# Side-chain swaps in a nanobody against a DUF1016 protein

The target was a bacterial DUF1016 N-terminal domain-containing protein: MKKDDITALYTPDFIQEIKRIVTNARQKAYAAINSAMVEAYWQMGKRIVEQEQQGKDRADYGSQLLKSLSKELTAEFGKGFPVNSLYYFRQFYLAFPEKLPTAWGILTCHITSVC

Starting nanobody, numbered sequentially along the chain: QVQLVETGGGLVQAGGSLRLSCVASGGTDRIFITGWFRQAPGKERDFVAGIFEGMPLIYYQDSVKGRFTISRDNAKNTVYLQMNSLKPEDTAVYYCKAGSDPEDDPFRVYTVWGRGTLVTVSS

Co-folded model of the target and the binder:
Amino acid sequence: MKKDDITALYTPDFIQEIKRIVTNARQKAYAAINSAMVEAYWQMGKRIVEQEQQGKDRADYGSQLLKSLSKELTAEFGKGFPVNSLYYFRQFYLAFPEKLPTAWGILTCHITSVC
Amino acid sequence: QVQLVETGGGLVQAGGSLRLSCVASGGTDRIFITGWFRQAPGKERDFVAGIFEGMPLIYYQDSVKGRFTISRDNAKNTVYLQMNSLKPEDTAVYYCKAGSDPEDDPFRVYTVWGRGTLVTVSS
């Protein structure tokens, strides 16, 4: 049986190219989702810190704020906002306040038509 | 006290690559975030990239996405910035910054900067 009697639908190069296209697209999507979530976490941390300043004269305000916020976000969006995560968003902003969101905050109001 | 030392800067031609290293010492188990910043001549210090210790989250400034990669080697207490496809506008002093939380007050954040490493990209 000669090798050329075996008819393949395509060469291995075709499959490798298709796999590369899919892999590259997935990596780009993953990076874009990751960036949007990190920007959101920074913005949440900033707003949490600003809210803490409003209640700074009350004992345990910061701890109570995070517990209450976690409960509200869990009710609305499901798991993914435990107190520990909100704490890390707060810490993220405090560590890197120099990272300012680009035009994303401005576009959010316009895109959603909710102001 | 956390201390950071950057290395790996230098002169490179446009299109070239460099890898910066940020070596941390002192209290490194409390670092929860490390990031790279850069300051071009006559400009303010700008964020470049950041990496969290406890989450698989990495963030890049738009101008470096796809060209720069931040990574961490916990065994060496080192955060890297792999810079590919370098352009003259990437010329700057690059600084690393770390955020840590003290064990006795986890709601407090301490930050520290490295001394910087110069990257020059020639045409």

Nothing was measured experimentally; all structures and binding effects here were computational predictions.

Step 1. The binder's CDR3 took two swaps, F to Q at position 107 and R to S at 108. Predicted binding seemed weaker than for the starting design, which was kept. F107 had packed against target L66, Y87 and R90, while R108 only grazed target Q91. The variant could not be placed reliably, perhaps because polar glutamine replaced the ring's broad surface poorly.

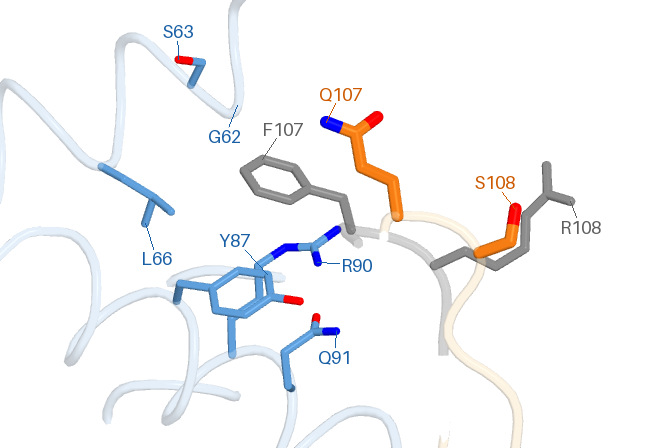
F to Q at 107 and R to S at 108, overlaid on the earlier pose near target L66, Y87, R90 and Q91, with old side chains gray, new ones orange and target residues blue. The close-ups each come from a single predicted structure, whose polar contacts are dashed; a bond that most other predictions lack is treated as absent in the text.

Step 2. Four swaps came together: F to N at position 32 and G to N at 35 in CDR1, I to V at 58 in CDR2, and F to L at 107. The predicted takeaway was that binding deteriorated, so the starting design stayed. F32 had rested on target Q91 and A95, whereas G35 and I58 made only glancing contact. No dependable pose emerged, and removing two interface rings was a plausible cause.

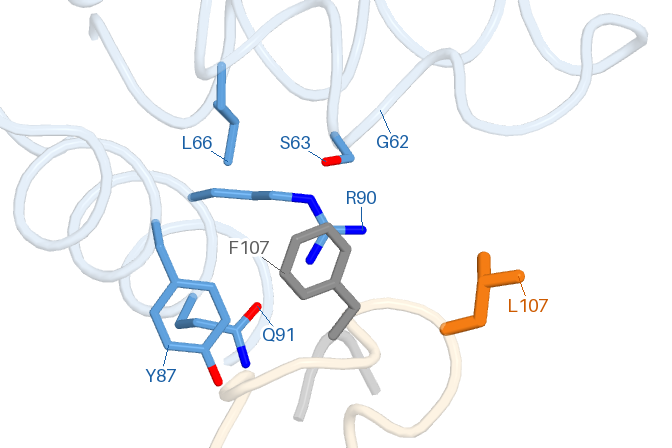
F to L at 107, overlaid on the earlier pose beside target L66, Y87 and R90.

Step 3. CDR3 received R to Y at position 108 and V to I at 109. With these in the sequence, computed affinity was lower, and neither was kept. V109 had fitted against target Q91, L94 and A95. A longer side chain may have crowded that helix, but the pose was uncertain and the tyrosine could also have been responsible.

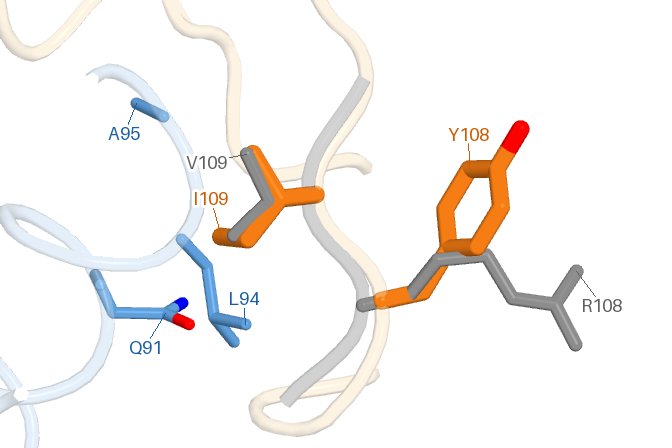
V to I at 109 and R to Y at 108, with target Q91, L94 and A95.

Step 4. The swaps were I to T at position 58 and F to W at 107. Relative to the starting design, they strengthened the modelled association, and this became the best design so far. W107 kept its packing on target L66 and R90 and its backbone hydrogen bond to R90, and reached G62 and S63 in place of Y87. The larger ring probably covered this patch better, though T58 also gained a backbone hydrogen bond to target N34. Elsewhere, binder F37 picked up target E98, and binder P106 stopped packing on target Y87.

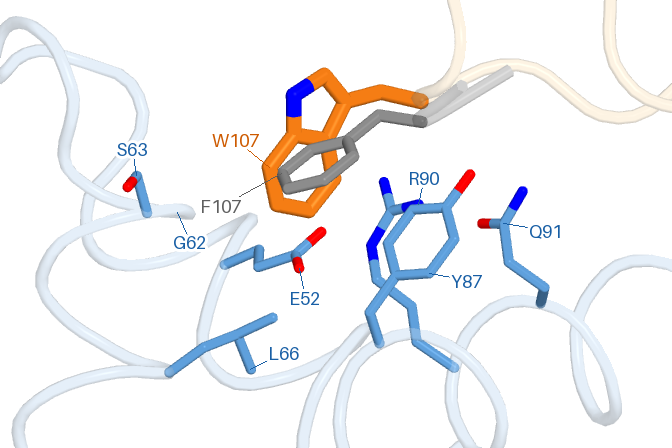
F to W at 107, with target G62, S63, L66, Y87 and R90.

Step 5. This step combined I to L at position 33 in CDR1 with W to L at 107. The variant was expected to bind far more weakly than the best design so far, and was dropped. I33 had packed against target F92 and F96. Both replacements were hydrophobic, yet the model found no trustworthy pose, suggesting that shape and size mattered as well.

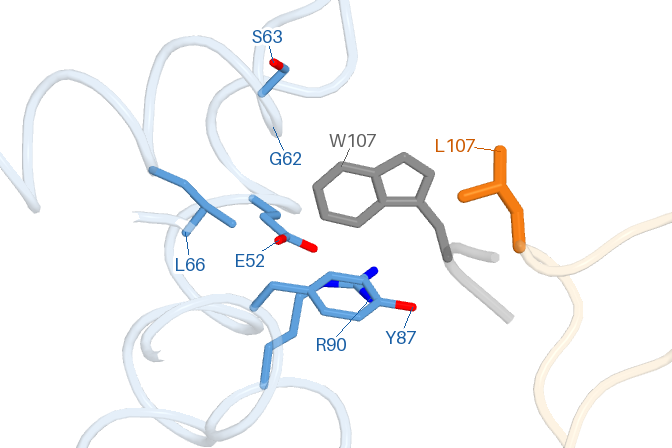
W to L at 107, overlaid on the earlier pose near target G62, S63, L66 and R90.

Step 6. CDR2 took F to P at position 52 and Y to R at 59, while CDR3 took G to N at 99 and T to N at 111. Predicted binding seemed much weaker, so the step 4 design stood. F52 had lain against target F92, and Y59 against target S35, V38 and K99, with a hydrogen bond to E39. G99 and T111 had bordered target A95. Placement became unreliable, possibly because two packing rings were gone and proline constrained the backbone.

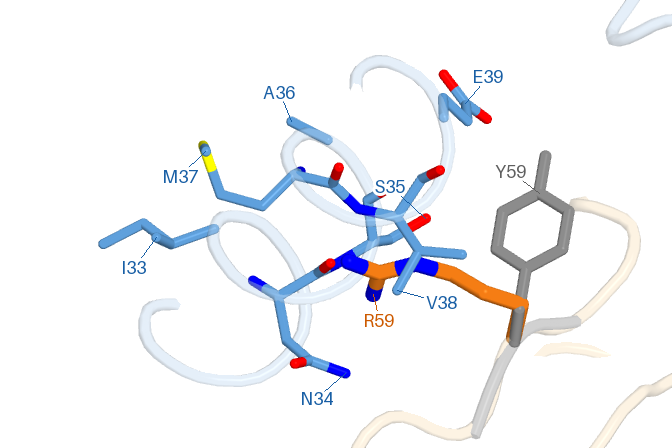
Y to R at 59, overlaid on the earlier pose near target S35, V38 and E39.

Step 7. The swaps were F to W at position 32, G to L at 54 in CDR2, and Y to F at 59. The upshot was improved predicted binding, and all three were carried forward. W32 added target Y88 and F92 to its contacts with Q91 and A95, and L54 reached Y88 where glycine had made no lasting contact. Without a hydroxyl, F59 lost the bond to target E39 and packed on V38 and F92. Binder D101 moved its hydrogen bond from target Y87 to Y88. Better coverage of the target's aromatic rings likely outweighed lost hydrogen bonds, including those from binder T58 to target N34 and binder P106 to target Q91.

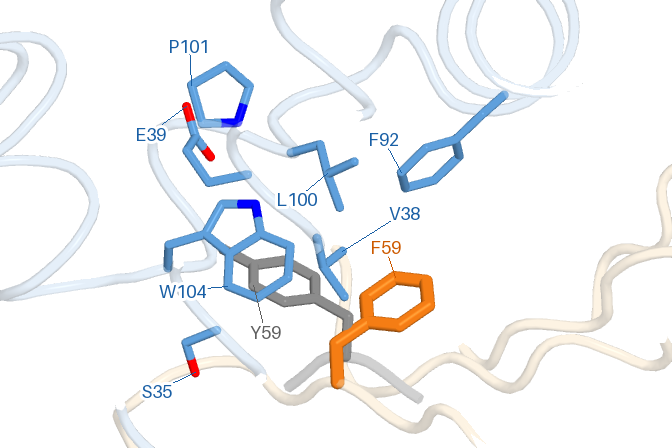
Y to F at 59, with target S35, V38, E39 and F92.

Step 8. The binder received G to L at position 35 and R to T at 108. Once these were in, predicted affinity was lower, and both were discarded. T108 preserved the backbone hydrogen bond to target Q91, and L35 packed on target F96 and W104. However, the pose shifted: framework residues F37 and F47 left target F96, and binder K97 lost its hydrogen bond to the backbone of target A95. The added bulk may have displaced those contacts.

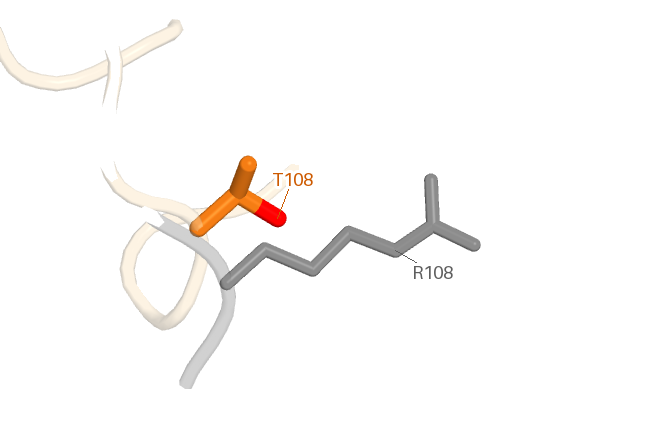
R to T at 108, with no target residue near enough to be drawn.

Step 9. CDR2 took F to W at position 52 and L to Y at 57. Relative to the best design so far, the modelled association was essentially unaltered, so the step 7 design remained. W52 spread from target F92 onto Y41, Y88 and F89, while Y57 kept leucine's partners, target N34, V38 and Y41. Binder W32 lost target A95. More contact did not bring a better prediction.

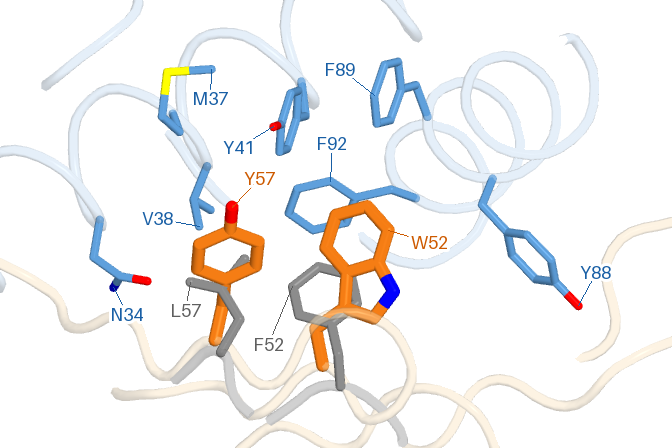
L to Y at 57 and F to W at 52, with target V38, Y41, Y88, F89 and F92.

Step 10. The swaps were F to V at position 52, L to F at 57, F to Y at 59, and D to N at 101 in CDR3. The variant was expected to show much weaker binding and was set aside. Its pose was unresolved. Valine may have been too small to cover target F92 as F52 had, and asparagine may have weakened the hydrogen bond that D101 made to target Y88.

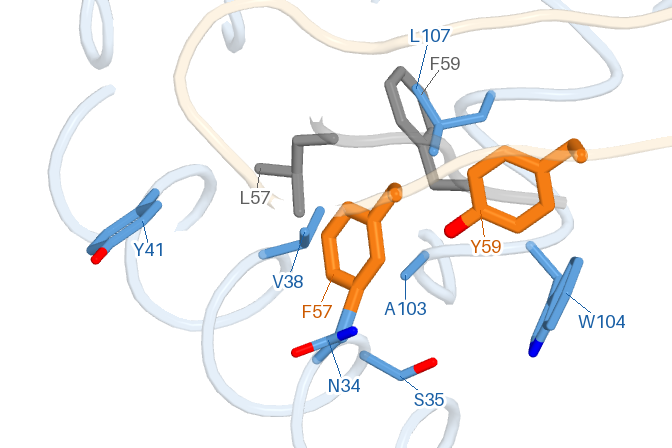
L to F at 57 and F to Y at 59, with target N34, S35, V38 and Y41.

Step 11. CDR3 received K to N at position 97 and V to A at 109. Computed binding seemed far weaker, and neither swap was retained. K97 had formed a salt bridge with target E98, hydrogen-bonded to the backbone of A95 and packed on F96. Short, neutral asparagine was unlikely to do all that, and alanine offered less surface to target L94 and A95. No reliable pose was available to confirm either explanation.

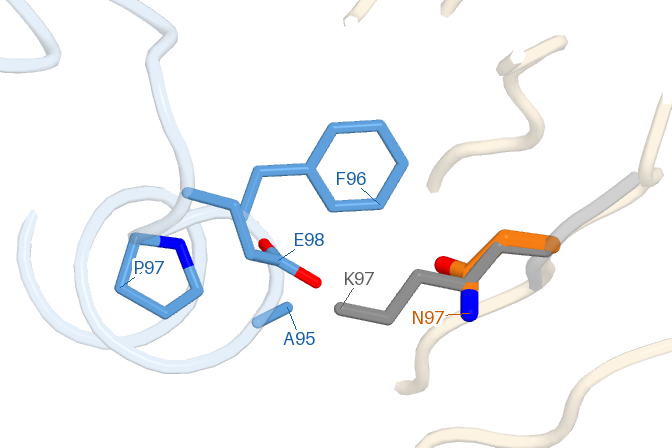
K to N at 97, overlaid on the earlier pose beside target A95, F96 and E98.

Step 12. This step combined F to L at positions 52 and 59, W to Q at 107, and V to I at 109. The takeaway was a sharp deterioration in predicted binding, leaving the best design so far unchanged. The variant had no convincing placement. Stripping rings from target F92, V38 and the patch around L66 probably removed too much packing at once.

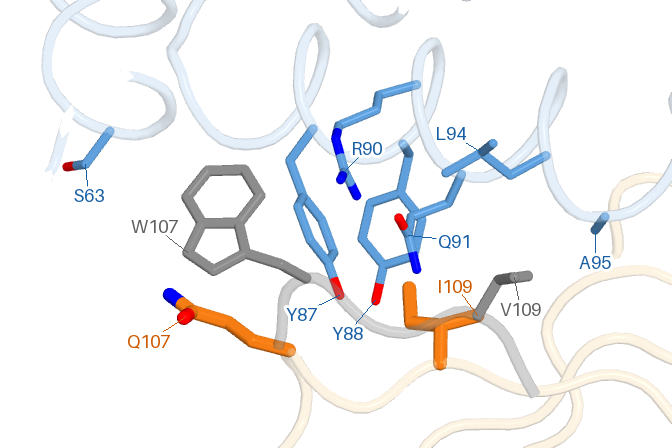
W to Q at 107 and V to I at 109, overlaid on the earlier pose near target S63, R90, L94 and A95.

Step 13. CDR1 took I to M at position 33 and G to M at 35, and CDR3 took P to I at 106. With these in place, modelled affinity was far lower, and none was kept. M33 still touched target F92 and F96, M35 packed on F96, and I106 retained the backbone hydrogen bond to target Y87. Yet the binder shifted, its F47 leaving target F96 and its K97 losing the bond to target A95. The resemblance to step 8 suggested that enlarging position 35 disturbed the fit.

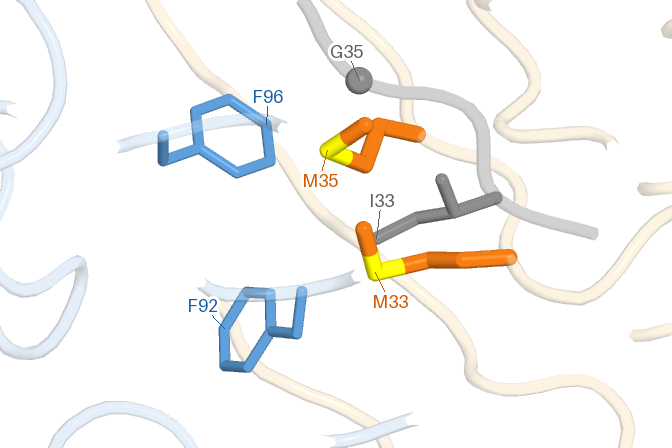
I to M at 33 and G to M at 35, with target F92 and F96.

Step 14. The swaps were F to L at position 52, K to F at 97 and V to Y at 109. Relative to the best design so far, they greatly weakened the predicted association and were dropped. The binding arrangement was uncertain. Phenylalanine could not replace the lysine's salt bridge to target E98, and tyrosine may have been too bulky beside target L94 and A95.

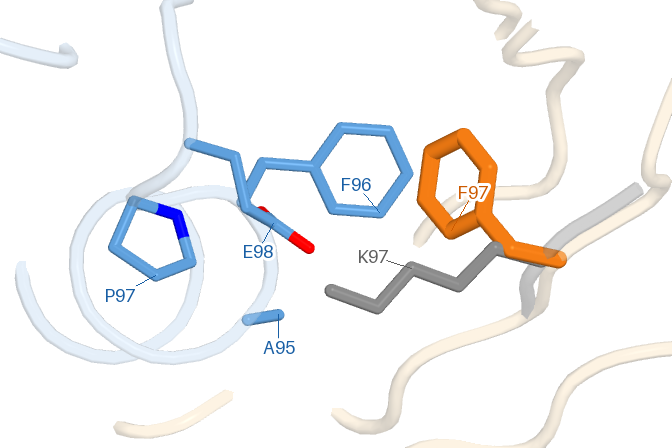
K to F at 97, overlaid on the earlier pose near target A95, F96 and E98.

Step 15. The binder received T to L at position 34 in CDR1, T to V at 58, W to Q at 107 and T to I at 111. The variant was expected to bind much more weakly, so the step 7 design held. T34 had only brushed target F96, T58 had no persistent contact, and T111 had rested on target A95. Without a credible pose, losing the broad contact of W107 was the likeliest explanation.

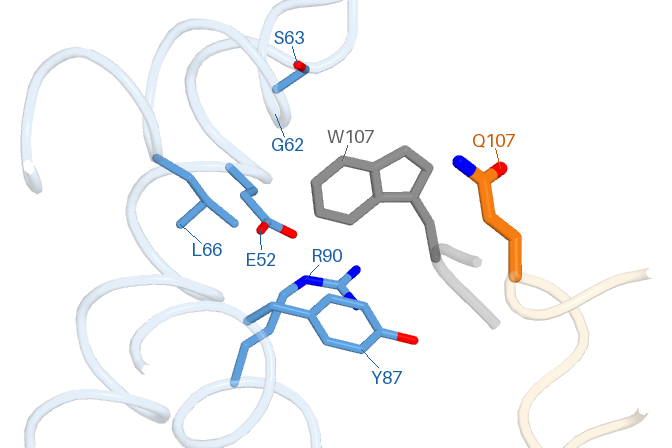
W to Q at 107, overlaid on the earlier pose beside target G62, S63, L66 and R90.

Step 16. CDR3 took K to R at position 97, R to H at 108 and V to T at 109. Predicted binding seemed far weaker, and the swaps were discarded. The model could not settle on a pose, although arginine preserved the positive charge that had paired with target E98. Lysine's shape may have mattered, or threonine's hydroxyl may have suited nonpolar target L94 and A95 poorly.

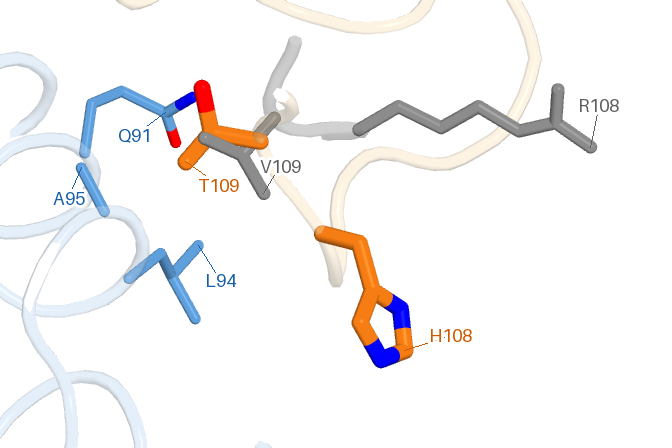
V to T at 109 and R to H at 108, with target Q91, L94 and A95.

Step 17. The swaps were L to S at position 54, F to V at 59, K to Y at 97 and V to T at 109. In the prediction, binding deteriorated steeply, so the best design so far stayed. The old side chains had engaged target Y88, V38 and F92, E98, and L94, respectively. Giving up both nonpolar surface and a salt bridge may explain why no secure pose was found.

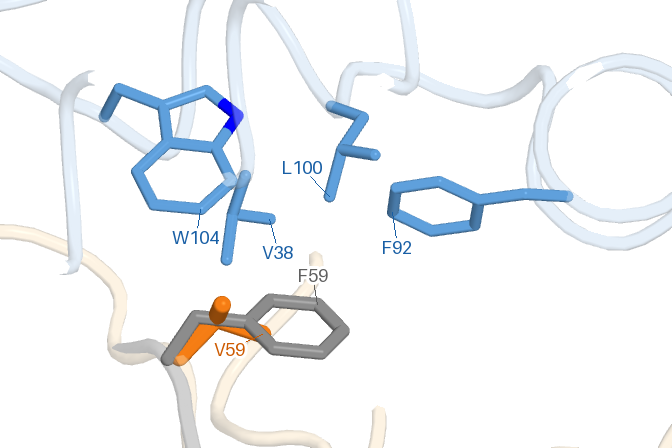
F to V at 59, overlaid on the earlier pose near target V38 and F92.

Step 18. CDR2 took L to M at position 57, and CDR3 took P to R at 106, Y to V at 110 and T to V at 111. Once these were in, predicted affinity was higher, and all were kept. M57 retained target N34, V38 and Y41, V111 stayed on target A95, and position 110 still made no regular contact. R106 kept the backbone hydrogen bond to target Y87 and now packed against it, as did binder W107. Binder T58 regained its bond to target N34. Fuller packing around Y87 may have helped, but no swap was tested alone.

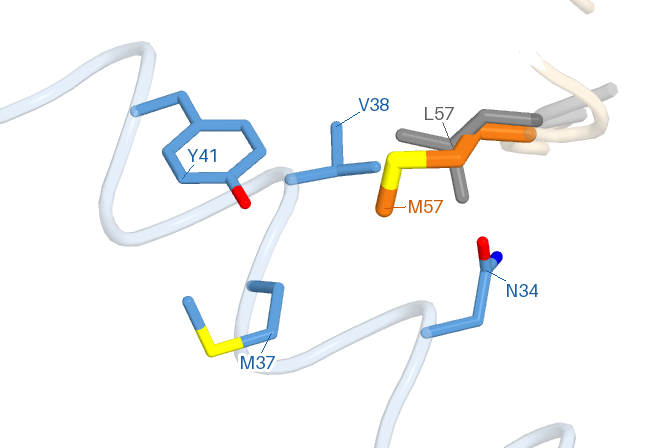
L to M at 57, with target N34, M37, V38 and Y41.

The best design overall carried the swaps from steps 4, 7 and 18. It was predicted to bind far better than the start, with moderate confidence in its modelled interface.

Final sequence: QVQLVETGGGLVQAGGSLRLSCVASGGTDRIWITGWFRQAPGKERDFVAGIFELMPMTFYQDSVKGRFTISRDNAKNTVYLQMNSLKPEDTAVYYCKAGSDPEDDRWRVVVVWGRGTLVTVSS

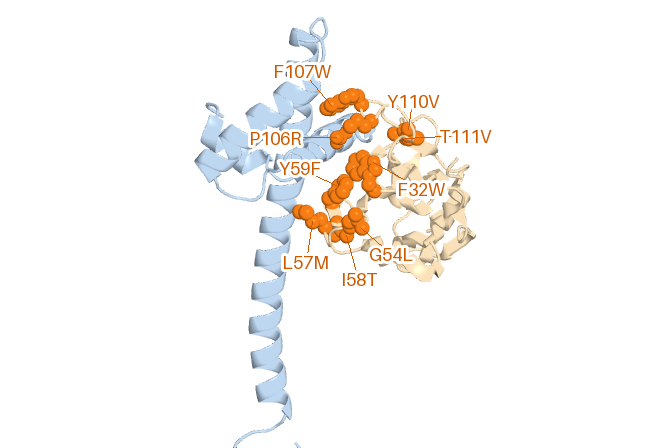
The whole final complex, with the target pale blue, the binder pale orange and side chains that differed from the start as orange spheres.

Because swaps always came in groups, each position's preference remained an inference. The predictions favored broad aromatic side chains on the target's helices: binder W107 over target G62, S63, L66, Y87 and R90, binder W32 over target Y88, Q91, F92 and A95, and rings at binder positions 52 and 59 against target F92. They also favored binder K97 beside target E98, compact V109 on target L94 and A95, and I33, F37 and F47 around target F96. Binder M57 against target V38 and Y41, R106 against Y87, D101 bonded to Y88 and V111 on A95 rounded out the favored interface.

The predictions argued against removing the rings at binder positions 32, 52, 59 and 107, replacing I33, K97 or V109 even with similar residues, and enlarging G35. Added bulk was favored where it extended the packing while preserving the contacts around target F96.